# Nanobody variants against a metal-sulfur cluster assembly factor

The target is a metal-sulfur cluster assembly factor, or possibly one domain of it, and the binder is a nanobody (VHH).

Target sequence: MPTKEEVTNVLKQVKDPEIGMDIITLNLVYEVRVENGSVYIRMTFTTPFCPYGPALVDDMKKRVRALEGVSDVNVEVVFDPPWQPSEELRVMFGIGVR

Starting nanobody: QVQLQESGGGLVQAGGSLRLSCAASGSSFIFDWQGWYRQAPGKEREFVAAISSSGTEEYRDSVKGRFTISRDNAKNTVYLQMNSLKPEDTAVYYCAAQYIERYEYYVYWGQGTQVTVSS

Computed backbone of the complex, before any changes:
């Protein structure tokens, strides 16, 4: 059975195409749950209606579904709370609210 | 079938103003977010402004203070008032609307309207 760690490691390979950082480092992933072969992910984007959003979700699902023992992947996209960069991202890398 | 129709684009001199409108049809629900992206030739689409169903406004830093977004839920229409326009604002402006259910993430796009700001 896949573990939360295995799923999270796969998600580190998924990059925001505008920023070029992975979605875990960007704090875009709010929750990961793994129950038997079912994976649930709750996440956000740095801005509303990211034009790459649907393709990114599809890429996430494909990568996670490729893990041994995964039967389905459910991704919930939320914007409450709105995404906020960490202080480190904002100050050191210039990443923030546009 | 949800369709978004932009209007209000055109040619304007630097320092001028335009008001963009985007009317949605084919939907009986209130969008969670409505707003605008823009795309200049040879560049990626970039976020401009968005407003939520609760009235929360988001702006790209480079347009804050010059652009104002608003929405009229009764008309299912979002507006972008663009003041103090600059040549770098030249782009095709795309209306976008977002509707979210738990595992269903929908983003709808308009066809775009050209905004050209001459110096």
């Amino acid at each position: 059975m896949p573990t939360k760690e295995e799923v999270t490691n796969v998600l580190k390979q998924v990059k925001d195409p505008e920023i070029g950082m992975d979605i875990i480092t960007l704090n875009l992933v709010y929750e990961v749950r793994v129950e038997n072969g079912s994976v649930y992910i709750r996440m956000t984007f740095t801005t509303p209606f990211c034009p790459y959003g649907p393709a990114l979700v599809d890429d996430m699902k494909k990568r996670v579904r490729a893990l041994e023992g995964v039967s389905d992947v459910n991704v919930e996209v939320v914007f409450d709370p709105p995404w906020q960069p960490s202080e480190e991202l904002r100050v050191m890398f210039g990443i923030g609210v546009r | 079938q949800v369709q978004l129709q932009e209007s209000g684009g055109g040619l304007v001199q630097a320092g001028g103003s335009l008001r963009l409108s985007c009317a949605a049809s084919g939907s009986s629900f209130i969008f969670d977010w409505q707003g605008w992206y823009r795309q200049a030739p040879g560049k990626e689409r970039e976020f401009v402004a968005a407003i939520s169903s609760s009235g929360t406004e988001e702006y790209r830093d480079s347009v804050k203070g010059r652009f104002t977004i608003s929405r009229d839920n009764a008309k299912n229409t979002v507006y972008l008032q663009m003041n103090s326009l600059k040549p770098e604002d030249t782009a095709v402006y795309y209306c976008a609307a977002q509707y979210i259910e738990r595992y269903e993430y929908y983003v709808y796009w308009g066809q775009g309207t050209q905004v050209t700001v001459s110096s």

The site on the target includes a largely nonpolar loop (F45, T47, P48, F49, C50 and P51) and the following helix (G53, P54 and V57). Alongside lie strands carrying R33, Y40 and N74 to V77, and a loop bearing F79.

All structures and effects on binding here are computed, not measured, and may be mistaken. Numbering is sequential along each chain and follows no antibody scheme. Each round mutates the template, meaning the best nanobody so far.

## Round 1

What does Y105F in CDR3 do to the starting design?

Result: The mutation is expected to enhance affinity, and this variant becomes the template. Without the hydroxyl, the ring still lies against target F45, G53, P54 and V77, but leaves F79. Binder Q98 gains hydrogen bonds to the backbone of target P48 and C50, and binder V107 reaches target P54. Meanwhile, binder Y37 loses its hydrogen bonds to target T47 and P48, and binder F47 leaves target T47. The benefit may come from this wider resettling.

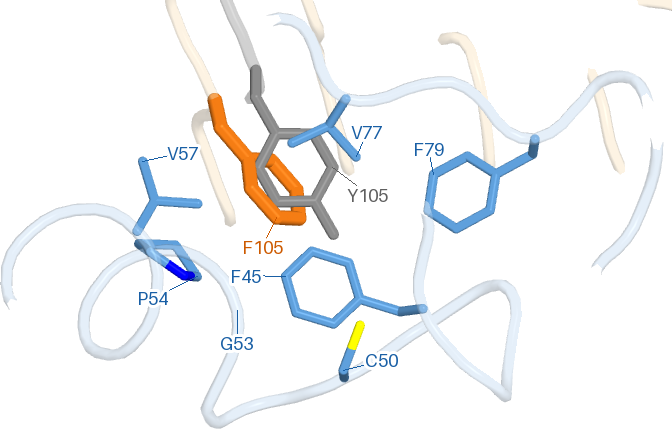
Y105F among target F45, G53, P54, V77 and F79, with the old side chain gray, the new one orange and target residues blue. Dashes in these pictures mark polar contacts in a single prediction; the discussion ignores those that don't recur across predictions.

## Round 2

How do A96V and F105N, both in CDR3, fare together?

Result: They are expected to reduce affinity sharply, so the template stands. In the template, A96 contacts target F49, and binder F105 covers the nonpolar patch around target F45 and P54. The variant cannot be placed reliably on the target. Small, polar asparagine probably suits that patch poorly, though the added bulk of valine may also matter.

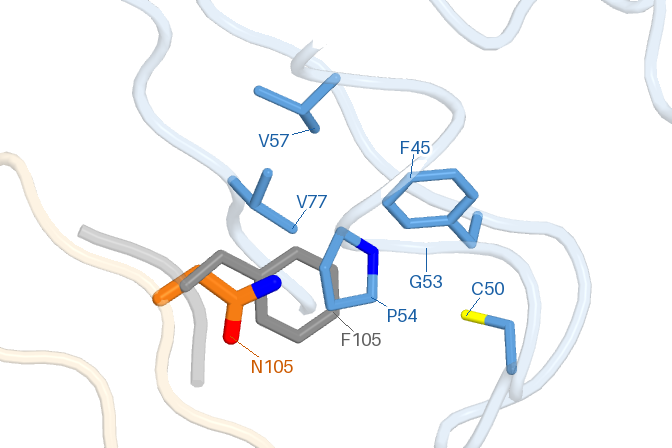
F105N laid onto the template's pose, near target F45, G53, P54 and V77.

## Round 3

What follows from W33Y in CDR1 with Q98A in CDR3?

Result: This pair is expected to enhance affinity greatly, and both mutations carry forward. Binder Y33 keeps tryptophan's contacts with target P48 and F49 and adds F79. Binder A98 rests against target P48, giving up glutamine's backbone hydrogen bonds and its contact with target F49.

Binder Y37 regains its hydrogen bond to target T47, while binder F105 and V107 reach target F79 and F49, respectively. Binder Y37 and W109 leave target P51, and binder R102 loses a salt bridge to target E76. Smaller side chains may let the target loop seat better, but neither mutation can be credited alone.

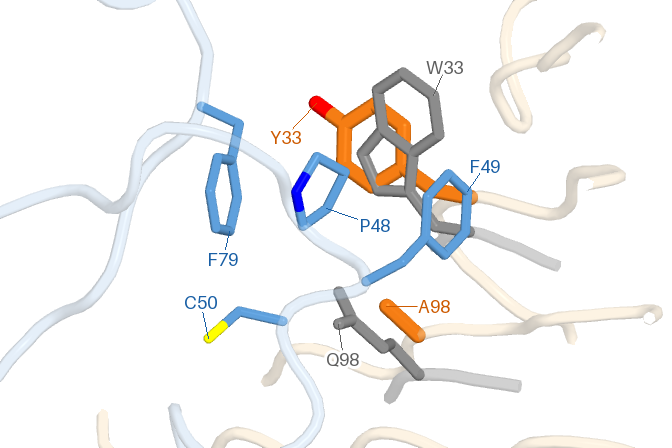
W33Y and Q98A beside target P48, F49, C50 and F79.

## Round 4

What happens when A98G and F105V trim CDR3?

Result: A large reduction in affinity is expected, and neither mutation is kept. Glycine removes the methyl group that meets target P48, and valine replaces the ring spanning target F45, G53, P54, V77 and F79. No dependable binding arrangement emerges, so lost nonpolar contact is only a likely explanation.

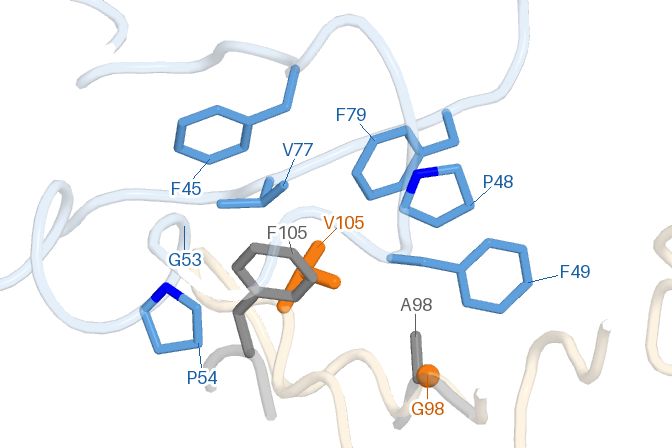
F105V and A98G overlaid on the template's pose, with target F45, P48, F49 and P54.

## Round 5

How does A98V fare on its own?

Result: It is expected to reduce affinity strongly, so alanine stays. Binder A98 sits against target P48, whereas the valine variant has no trustworthy placement. Both side chains are nonpolar, which suggests that there is too little room beside the target loop for valine's branch.

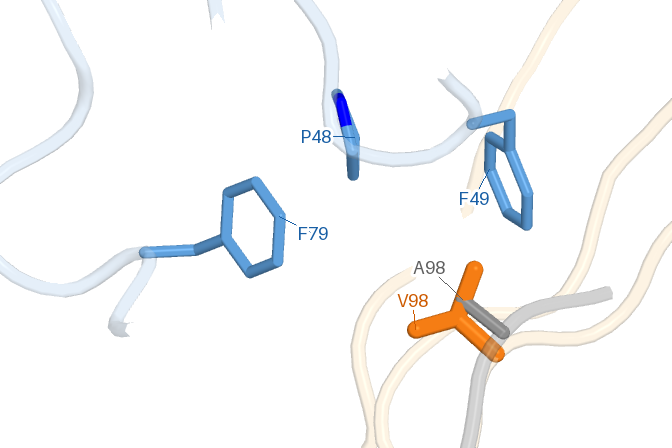
A98V next to target P48, F49 and F79.

## Round 6

What is the effect of I100L and V107L in CDR3?

Result: Expected affinity falls steeply, and the template is unchanged. Binder I100 ordinarily touches target F79, and binder V107 touches target F49 and P54. Where the leucines would sit is uncertain. Since hydrophobic character is preserved, side-chain shape or size probably matters at one or both positions.

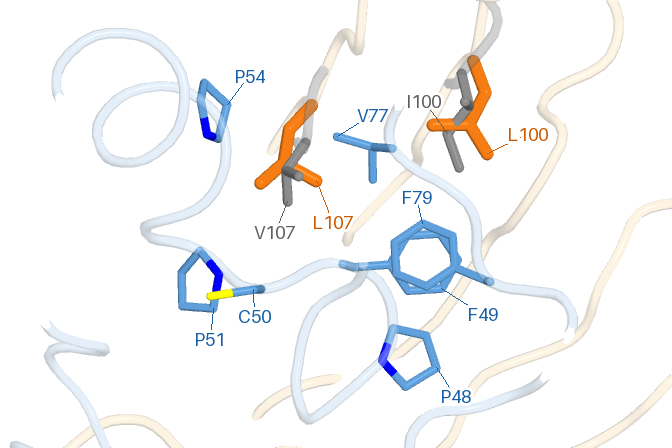
V107L and I100L with target F49, P51, P54 and F79.

## Round 7

How does CDR3 respond to A98D with R102G?

Result: The pair is expected to reduce affinity greatly and is set aside. Aspartate puts a charge where alanine meets nonpolar target P48, and glycine removes the arginine side chain lying against target E76. The complex is too uncertain to interpret, but burying a charge or loosening CDR3 could each be costly.

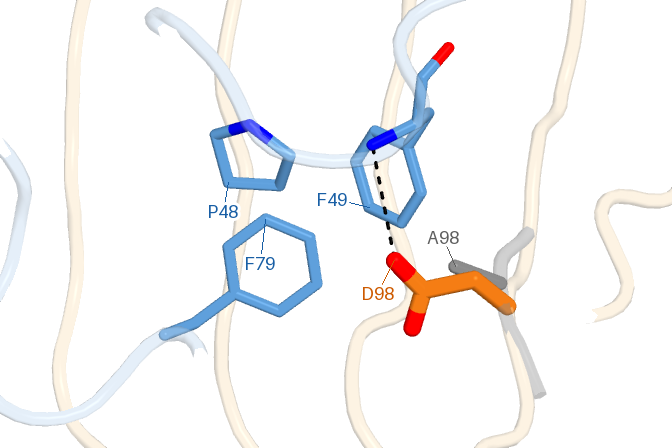
A98D near target P48, F49 and F79.

## Round 8

What if Y103M and F105M exchange the CDR3 rings at these positions for methionine?

Result: Affinity is expected to be much reduced, so both rings stay. Binder Y103 lies across target strand residues Y40, N74, V75 and E76, while binder F105 covers the neighbouring nonpolar patch. The variant's contacts cannot be assigned with confidence. Flexible methionine may be a poor substitute for a flat, rigid surface.

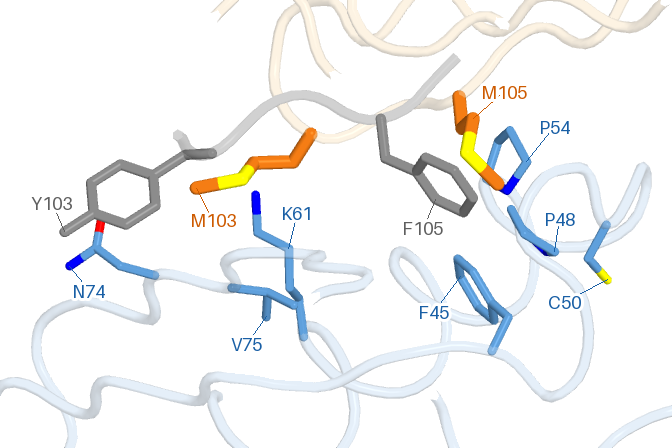
F105M and Y103M among target F45, P54, N74 and V75.

## Round 9

What comes of pairing A98Y with F105V?

Result: This combination is expected to reduce affinity severely and is dropped. A large ring replaces the methyl beside target P48, while the ring against target F45 and P54 disappears. With no reliable structure to inspect, crowding at binder position 98 and a gap at 105 are both plausible.

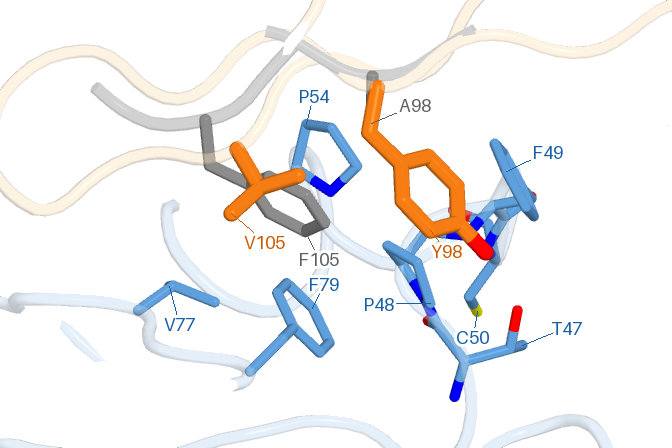
F105V and A98Y laid onto the template's pose, beside target P48, F49, P54 and F79.

## Round 10

How do A50E in CDR2 and F105Y in CDR3 perform?

Result: Together they are expected to enhance affinity, and both enter the template. Binder E50 contacts target F49, as alanine does. Binder Y105 keeps phenylalanine's contacts and adds a hydrogen bond to the backbone of target P48.

That bond may help, but round 1 favors phenylalanine in a different background, so tyrosine is not always preferred. A50E could also contribute, although its contacts do not show how.

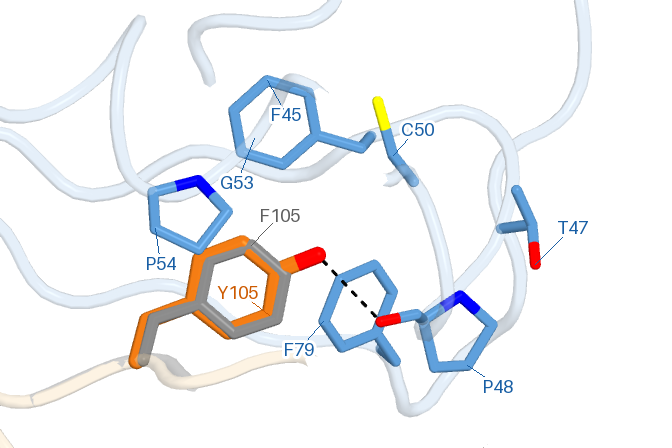
F105Y with target F45, P48, G53, P54 and F79.

## Round 11

What do A98G and Y103L do to this template?

Result: They are expected to reduce affinity substantially, and neither carries forward. In the template, A98 now touches both target P48 and F49, and binder Y103 covers the target strands. The variant has no convincing bound arrangement. Losing the methyl, the ring or both may leave too little surface in contact.

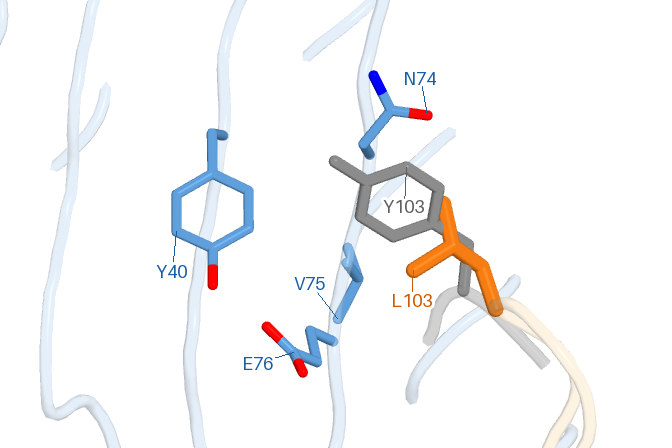
Y103L beside target Y40, N74, V75 and E76.

## Round 12

What is the outcome of Y33Q with Y105V?

Result: A steep reduction in affinity is expected, so both tyrosines remain. Glutamine replaces the ring against target P48, F49 and F79. Valine lacks both the reach of binder Y105 and the hydroxyl that can bond to the target backbone. The new contacts are uncertain, and either loss could be responsible.

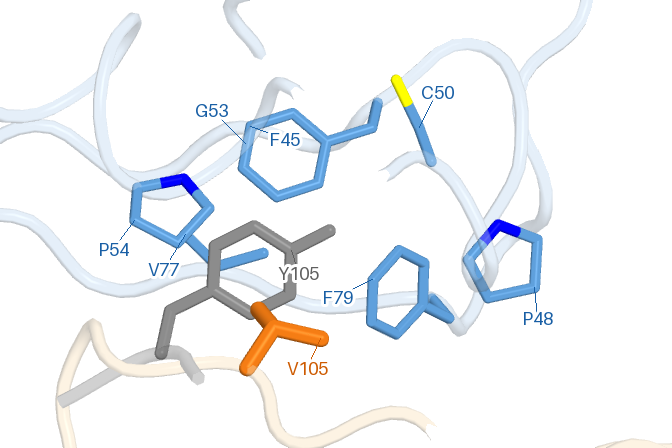
Y105V near target F45, P48, P54, V77 and F79.

## Round 13

How does Y33K alone compare with the template?

Result: It is expected to reduce affinity and is not kept. Lysine still contacts target P48 and F49, presumably through its carbon chain, but misses F79. A salt bridge forms between binder R102 and target E76 without making up the difference. Tyrosine appears to cover this nonpolar cluster more fully.

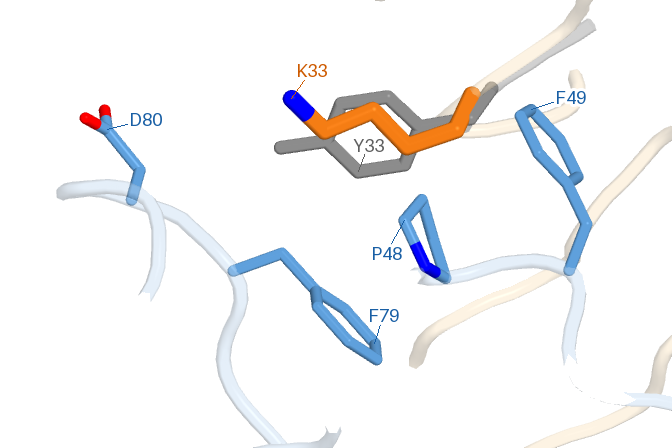
Y33K with target P48, F49, F79 and D80.

## Round 14

What does Y103V do by itself?

Result: Reduced affinity is expected, and the template holds. Tyrosine spreads across target Y40, N74, V75 and E76, whereas valine only grazes target K61 and V75. The short side chain seems unable to reach across the strand surface.

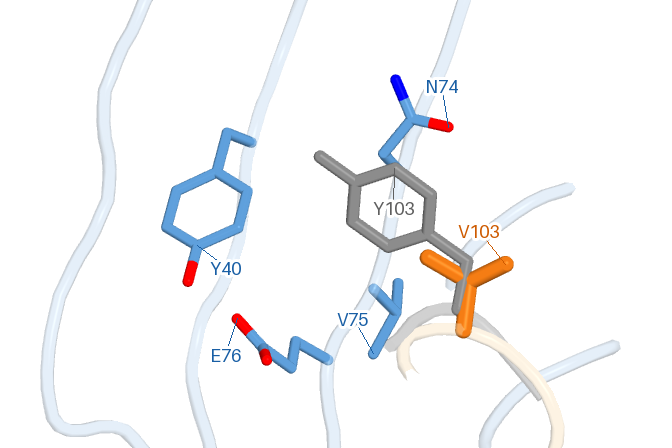
Y103V alongside target Y40, N74, V75 and E76.

## Round 15

What happens when Y103K and Y105D add charges to CDR3?

Result: The mutations are expected to reduce affinity sharply and are discarded. They remove the rings that meet the target strands and the patch around target F45, and the nanobody's position becomes uncertain. Lysine could in principle pair with target E76, but aspartate would probably pay heavily for shedding water against a nonpolar surface.

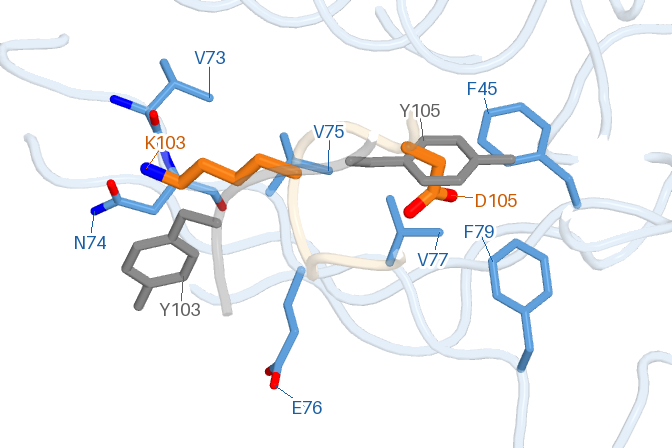
Y105D and Y103K overlaid on the template's pose, near target F45, N74, E76 and V77.

## Round 16

How does Y103Q combine with Y105V?

Result: Expected affinity is far lower, leaving the template in place. Glutamine offers hydrogen bonding but no ring to lay over target Y40 and E76, and valine is probably too short to span target F45, P54 and F79. No credible complex is available to separate their effects.

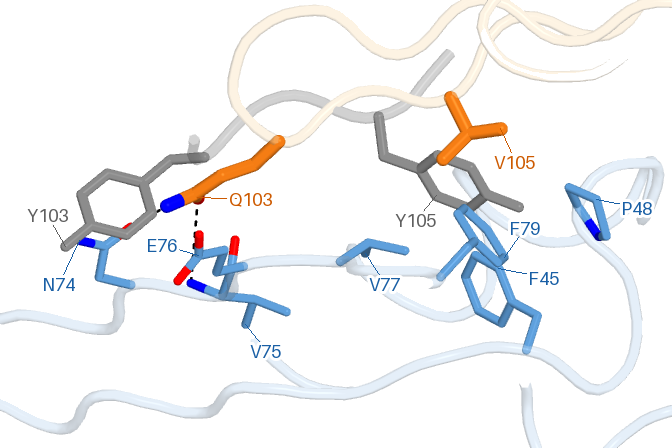
Y105V and Y103Q among target F45, P48, N74, E76 and F79.

## Round 17

What do the leucines of A98L and Y105L bring?

Result: They are expected to reduce affinity greatly, and neither is adopted. Position 98 gains bulk beside target P48 and F49, while position 105 loses its ring and its hydrogen bond to target P48. The bound arrangement is unresolved, but the outcome suggests that hydrophobicity without a matching shape is insufficient.

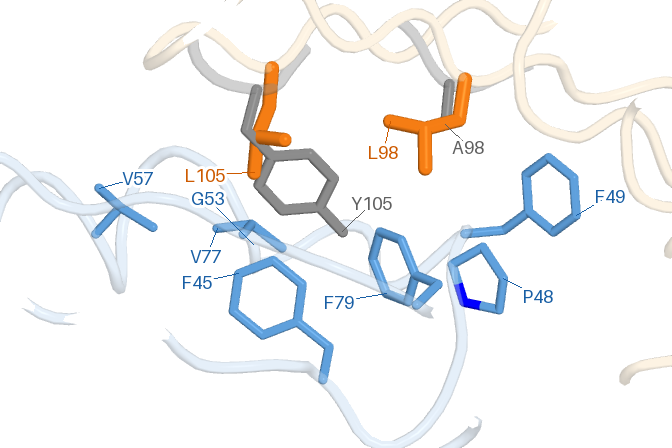
Y105L and A98L with target F45, P48, F49, V77 and F79.

## Round 18

What results from G35F in CDR1 with Y105V?

Result: This pair is expected to reduce affinity strongly, so the template is retained. Binder G35 only brushes target F49, and the variant cannot be positioned well enough to show whether phenylalanine fits there. Every variant containing valine at 105 fares poorly, so the effect of G35F itself remains unknown.

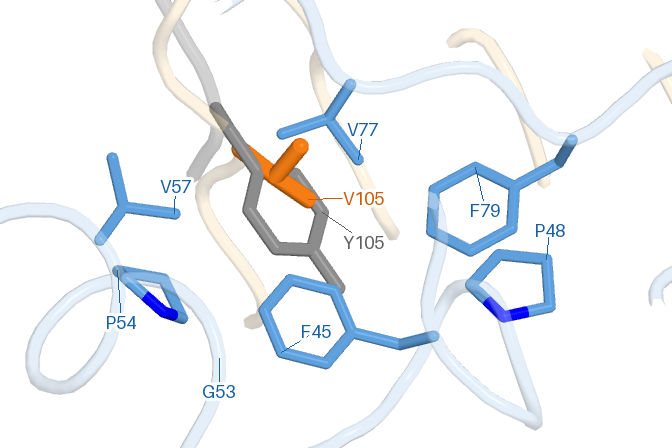
Y105V laid onto the template's pose, beside target F45, P48, P54 and V77.

## The highest-ranked design

The round 10 variant ranks best overall and is expected to have greatly enhanced affinity over the start. It differs by W33Y, A50E and Q98A, with position 105 back to tyrosine.

Final nanobody: QVQLQESGGGLVQAGGSLRLSCAASGSSFIFDYQGWYRQAPGKEREFVAEISSSGTEEYRDSVKGRFTISRDNAKNTVYLQMNSLKPEDTAVYYCAAAYIERYEYYVYWGQGTQVTVSS

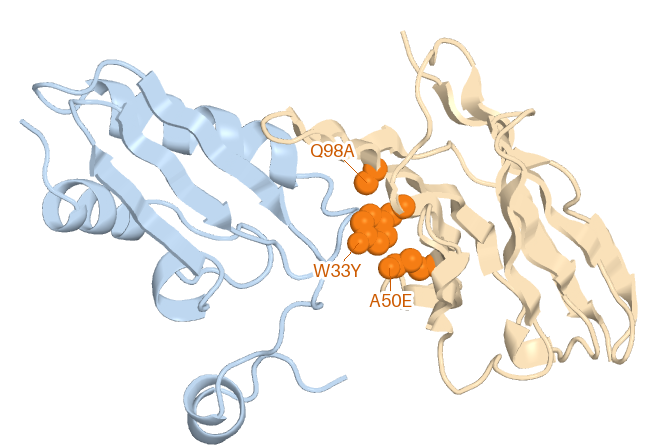
The whole final complex, with the target pale blue, the binder pale orange and side chains that differ from the start as orange spheres.

## What this target wants from a binder

The predictions favor a close, mostly nonpolar fit around target P48 and F49. At binder position 98 they favor alanine, with even valine poorly tolerated. At 33 they favor tyrosine, which also reaches target F79. Binder Y37, E50, A96, V107 and W109 complete the surroundings of target F49. Of these, framework Y37 hydrogen bonds to target T47, and framework W109 to the backbone of target F49. E50 belongs to the best design, but its separate value is untested.

The predictions also favor aromatic rings in CDR3: tyrosine at 103 across the target strands, and tyrosine or phenylalanine at 105 against target F45, G53, P54, V77 and F79. Every nonaromatic replacement at 105 accompanies a large predicted loss of affinity, although each comes with a second mutation. Nearby, binder I100 meets target F79. Binder R102 lies against target E76 but also near the like charge of target R33, so its net contribution is unclear.

The changes to avoid, on these predictions, are added bulk at binder position 98, lysine at 33 and valine at 103. On the weaker evidence of paired mutations, they also include losing the ring at 105, placing glycine or aspartate at 98, and changing both I100 and V107 to leucine.